The target is the corrinoid adenosyltransferase of Paracholeplasma.

Target sequence: MKIYTKRGDLGETDLIGKRTLKSDVIIELVGQIDEACVRIAYCKHEINHQEVLDELSSINNHLFTISSALVDVNHRLNLSISDQSVASLEMKIDQIEASLVPLKNFITYDGTLAAIHISSLRSQIRSIERLLVKVEANKEMIQYVNRLSDYLFVLMRQINKEAGNKEKKLETIK

Starting minibinder: SLDEELREQLKGLSPERRDRIRILLRIIIRKAAESDEDERRDYAAIFVFLARIYGGMSPEEARRLFLRLVREVREERQ

Every structure and outcome here comes from a computer prediction, and none was measured in an experiment.

The first design carries R20Q/I53R, and predicted affinity rises. In the binder's second helix, R20 lay across the target's N60, N61 and F64. The shorter glutamine keeps the hydrogen bond to N61 and the contact with F64. In the third helix, I53 only grazed the target's V30, whereas arginine rests against it and forms a salt bridge with nearby D34. The binder's Y54 also leaves the target's F64 and S67 to hydrogen-bond with D34. Either substitution could account for the gain, and both carry forward in the incumbent, the best design so far.

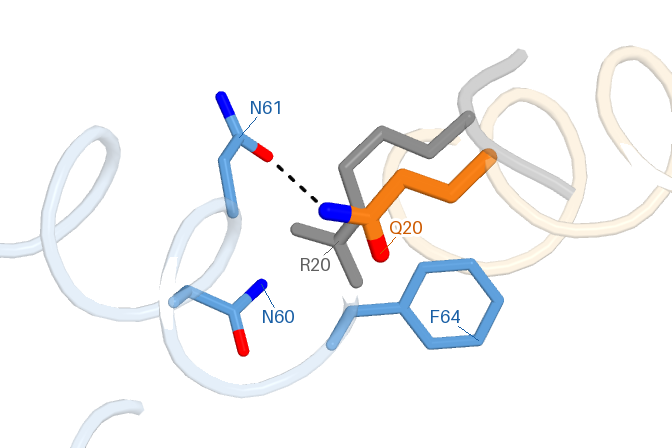
R20Q beside the target's N60, N61 and F64, with the old side chain in gray, the new one in orange and target residues in blue. Here and below, any dashes link polar atoms that lie close in one sampled model; the text counts only contacts that most of the models share.

With D42E/Y43H, the modelled interface deteriorates sharply. These neighbours in the third helix hold a target loop: D42 hydrogen-bonds to N74 and pairs with the charge of R76, while Y43 lies against R76 and L77 and bonds to the R76 backbone. The variant cannot be placed reliably, so its contacts are unknown. Glutamate may overshoot the spot that aspartate fits, or histidine may offer the loop too little nonpolar surface.

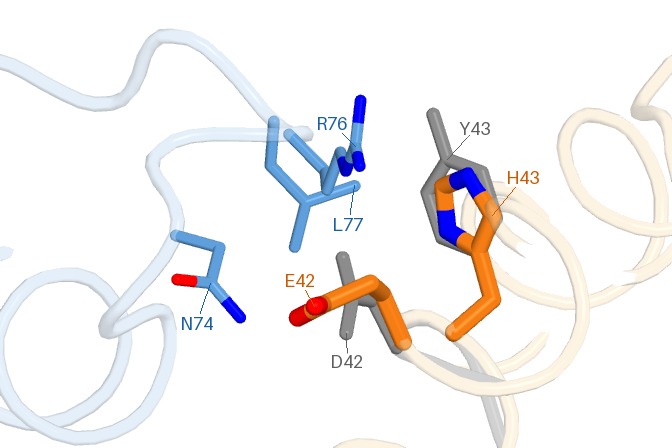
D42E/Y43H overlaid on the earlier pose, with the target's N74, R76 and L77.

R17W/I46P makes the modelled interaction weaker. Tryptophan at position 17, in the second helix, still touches the target's C37 and F64 but cannot replace arginine's salt bridge to D34. Proline at 46 trades isoleucine's contacts with the target's D72 and L77 for one with V71, and the binder's Y43 loses its bond to the R76 backbone. Proline tends to distort helices, so a disturbed third helix is as plausible a cause as the missing charge.

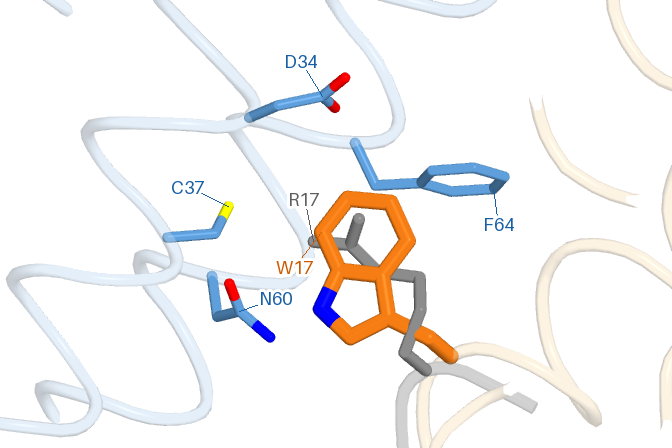
R17W among the target's D34, C37, N60 and F64.

Y43F/L50F is predicted to be advantageous. Phenylalanine at 43 gives up the hydrogen bond to the backbone of the target's R76, but its ring stays against R76 and L77. Further along the third helix, L50 made no lasting contact, while F50 reaches the target's F64, S68 and V71, apparently filling space that leucine left open. The binder's Q20 also gains a bond to N60, and its L24 now meets S68. This design becomes the incumbent.

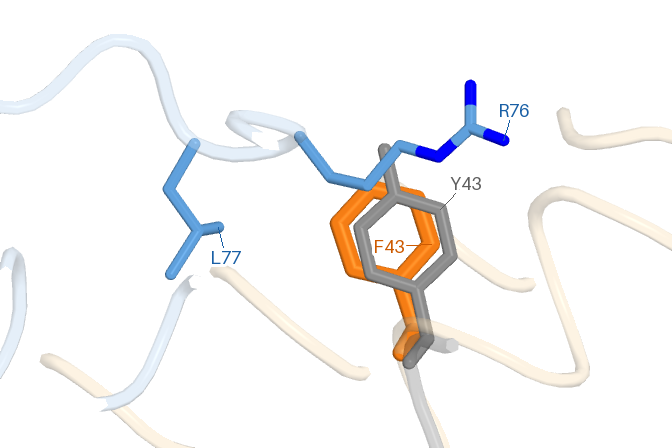
Y43F next to the target's R76 and L77.

Next comes E16F/Q20N, which leaves predicted affinity about level. In the second helix, E16 formed a salt bridge with the target's K44 and a hydrogen bond to N60, and phenylalanine instead leans on N60 and N61. Asparagine at 20 loses glutamine's bonds to N60 but retains the N61 bond and the F64 contact. The lost polar links seem dispensable, unless the new ring compensates for them. The incumbent stays.

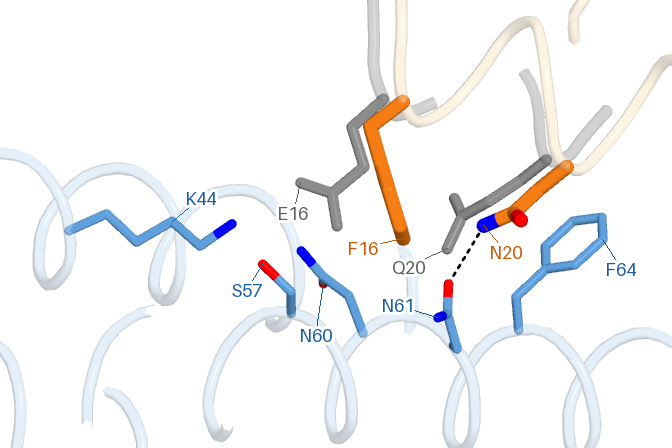
E16F/Q20N with the target's K44, S57, N60, N61 and F64.

For I27V/F50I, predicted affinity falls steeply. Position 27, in the second helix, only brushes the target's L77 with either side chain. At 50, however, isoleucine loses the ring's hold on F64, S68 and V71. The binder's E16 and R17 also lose their salt bridges to K44 and D34. The contacts point to position 50, where being hydrophobic may not be enough without the reach of a ring.

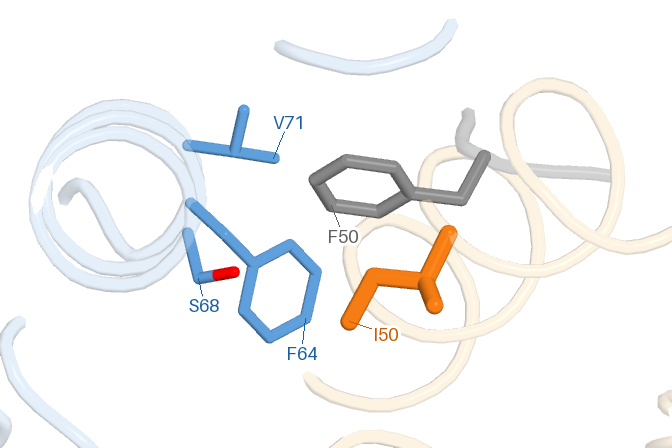
F50I facing the target's F64, S68 and V71.

E39V/R63K is predicted to be tolerated, with no real gain, and is not kept. Valine at 39, in the third helix, still touches the target's R76 but drops glutamate's salt bridge, perhaps cheaply because the binder's D42 also pairs with that arginine. In the fourth helix, R63 skimmed the target's L10, while lysine settles against I3 and Y4.

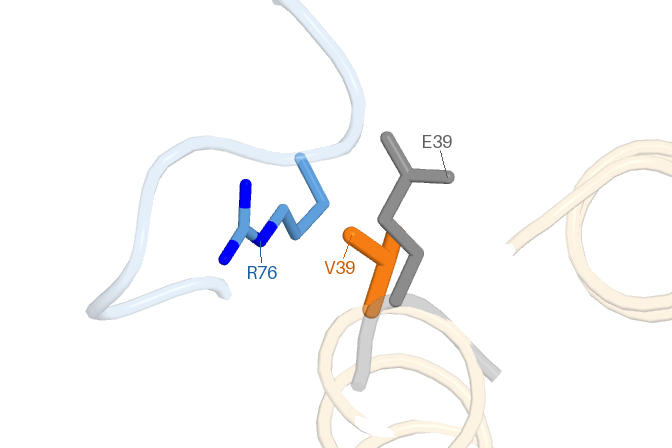
E39V beside the target's R76.

The modelled interface is likewise little changed by R7V/R53Y. Position 7, in the first helix, has no consistent target contact before or after. In the incumbent, R53 bridges to the target's E12 and D34 and lies against V30, and tyrosine keeps only the V30 contact. Meanwhile the binder's R17 gains contact with F64 as F50 loses it. Covering V30 with a large side chain may matter more here than carrying a charge. The incumbent is unchanged.

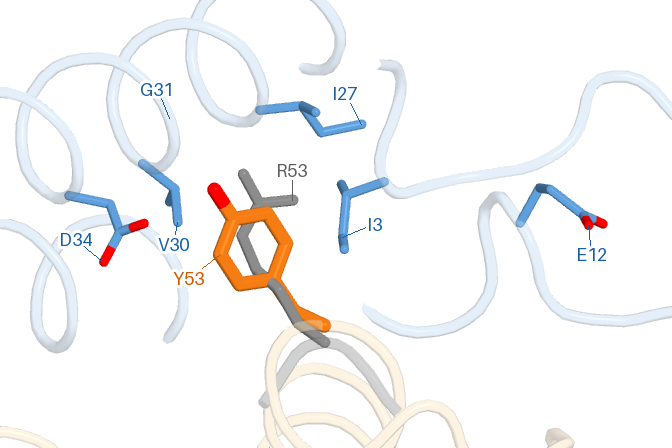
R53Y with the target's E12, V30, D34 and their neighbours.

Q20F/I28R is predicted to be severely damaging. Both sites are in the second helix, where Q20 hydrogen-bonded to the target's N60 and N61 and I28 sat against L77. No trustworthy arrangement emerges for this design, so explanations are tentative. Phenylalanine cannot make glutamine's hydrogen bonds, and arginine brings a charge to a nonpolar contact. Either could be responsible.

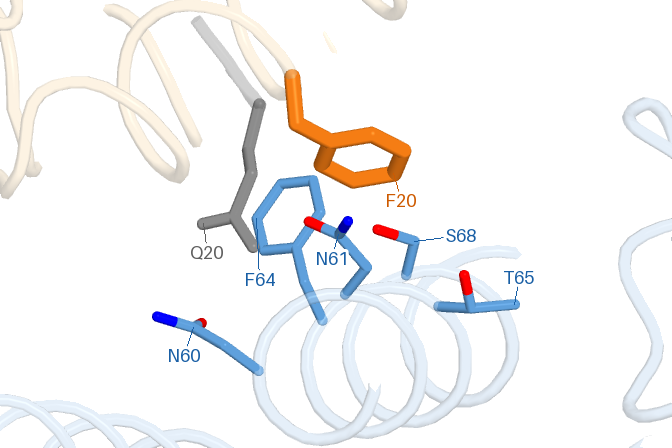
Q20F overlaid on the earlier pose, with the target's N60, N61, F64, T65 and S68.

With R53Y/R63A, the modelled interaction is about as strong as the incumbent's. Tyrosine again keeps the target's V30 while giving up the salt bridges to E12 and D34. The binder shifts position: A63 meets the target's L15, the binder's E37 and R41 reach L10, and F50 parts from F64. R41 also comes close to the target's K18, a like charge. These changes may offset each other, and neither substitution is kept.

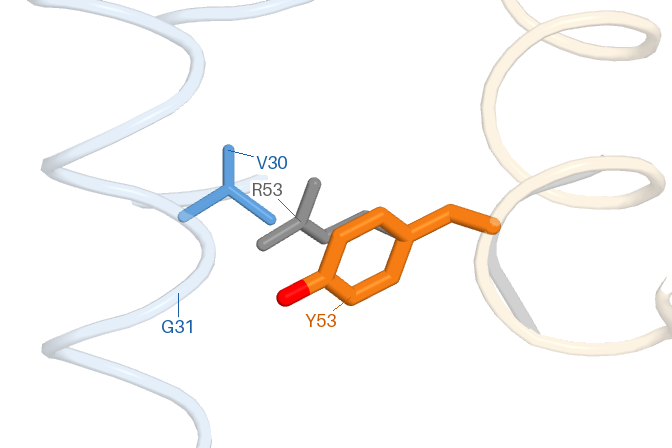
R53Y near the target's V30 and G31, with the old binder overlaid on the new pose.

Predicted affinity falls with F50L/R63K. Restoring leucine removes position 50's contacts with the target's F64, S68 and V71. The binder's Q20 bond to N60 and L24 contact with S68, which arrived with the ring, go too. Lysine at 63 now touches the target's Y4, D9 and L10. Since R63K was tolerated alongside E39V, the loss of phenylalanine is the likelier cause.

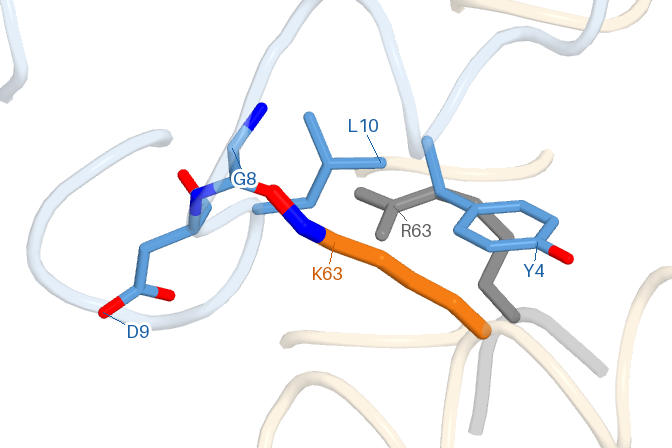
R63K with the target's Y4, G8, D9 and L10.

Q20E/F49Y makes the modelled interaction much weaker. Glutamate at 20 keeps a hydrogen bond to the target's N60 but loses those to N61 and the N60 backbone, consistent with a carboxylate that cannot donate hydrogen bonds as an amide does. In the third helix, F49 nestled among the target's E12, L15, V30 and V71, and tyrosine retains only the valines, perhaps because its hydroxyl fits poorly. The binder's R17 also abandons D34 for N60. The blame cannot be divided between the substitutions.

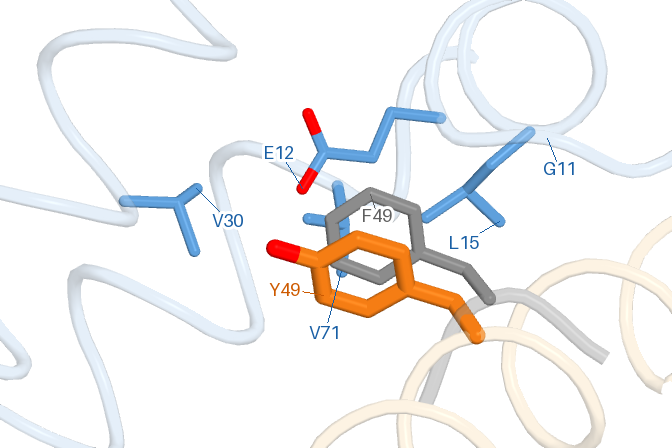
F49Y among the target's G11, E12, L15, V30 and V71.

I21F/F50Y leaves the modelled interface roughly as good as before. In the second helix, phenylalanine at 21 takes over isoleucine's contact with the target's F64. Tyrosine at 50 loses F64 and S68 but stays on V71, which the binder's I46 now touches too, while Q20 lets go of N60. Unlike leucine and isoleucine, this second aromatic residue still reaches the target, which may explain why it is tolerated. The incumbent remains.

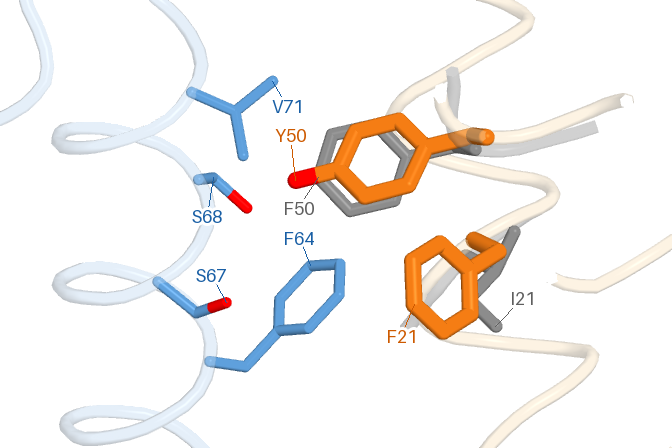
I21F/F50Y with the target's F64, S67, S68 and V71.

With I27L/R30E, the modelled interface improves. The binder's I27 only just reached the target's L77, and leucine, which branches further from the backbone, makes firm contact with it. Binder position 30, also in the second helix, stays clear of the target as either arginine or glutamate. The closer nonpolar fit is the visible explanation, though an indirect effect of the charge reversal cannot be excluded. Both substitutions join the incumbent.

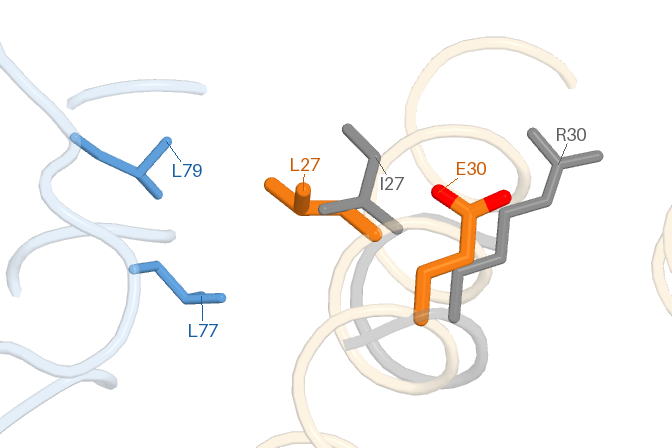
I27L/R30E with the target's L77 and L79.

I28V/F50R sends predicted affinity down sharply. Valine at 28 preserves the contact with the target's L77. Arginine at 50 hydrogen-bonds to S67 but forfeits the ring's contacts with F64, S68 and V71. A flexible, charged side chain is probably a poor match for this largely nonpolar patch.

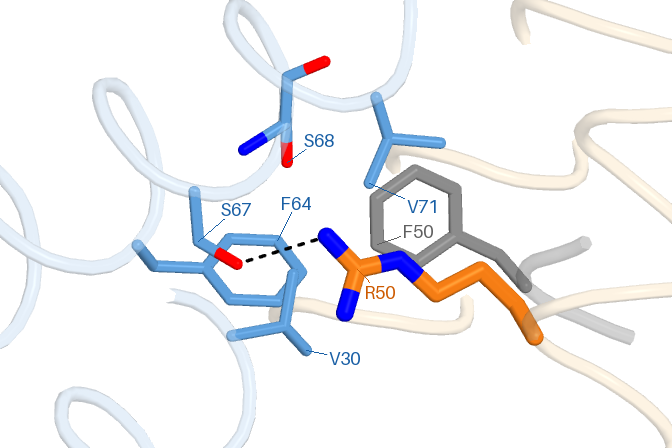
F50R with the target's V30, F64, S67, S68 and V71.

The best design overall is therefore the one that added I27L/R30E. It differs from the start by R20Q/I27L/R30E/Y43F/L50F/I53R, with a confidently modelled interface and much higher predicted affinity.

Final minibinder: SLDEELREQLKGLSPERRDQIRILLRLIIEKAAESDEDERRDFAAIFVFFARRYGGMSPEEARRLFLRLVREVREERQ

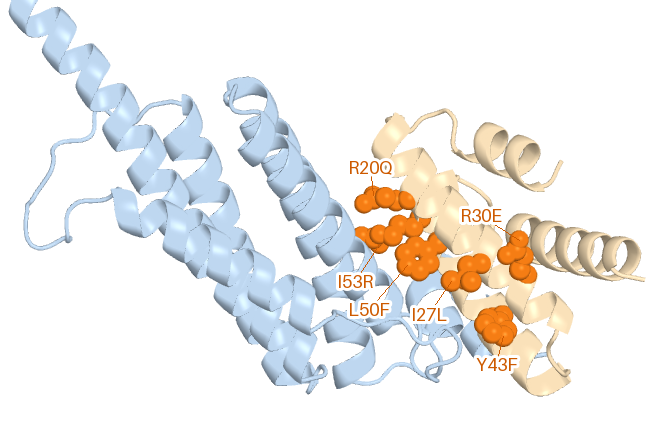
The final complex, with the target in pale blue, the binder in pale orange and the side chains that differ from the start as orange spheres.

The predictions favor a binder whose second and third helices cover the target's F64, V71, V30 and L77 with nonpolar side chains. The clearest preference is for an aromatic ring at binder position 50: phenylalanine, or tyrosine alongside F21, rather than leucine, isoleucine or arginine. The best design also has phenylalanine at 49 against V30 and V71, I21 and L24 on F64, and L27, I28, F43 and I46 around L77.

Among polar residues, the predictions favor a neutral amide at binder position 20 facing the target's N61, R17 paired with D34, and D42 at N74 and R76. Position 53 accepts arginine or tyrosine against V30, and the salt bridges from 16, 39 and 53 appear negotiable. Substitutions to be wary of are proline at 46, tryptophan at 17, phenylalanine or glutamate at 20, arginine at 28, tyrosine at 49, and D42E/Y43H. Each was tried only as part of a pair, so its individual cost remains uncertain.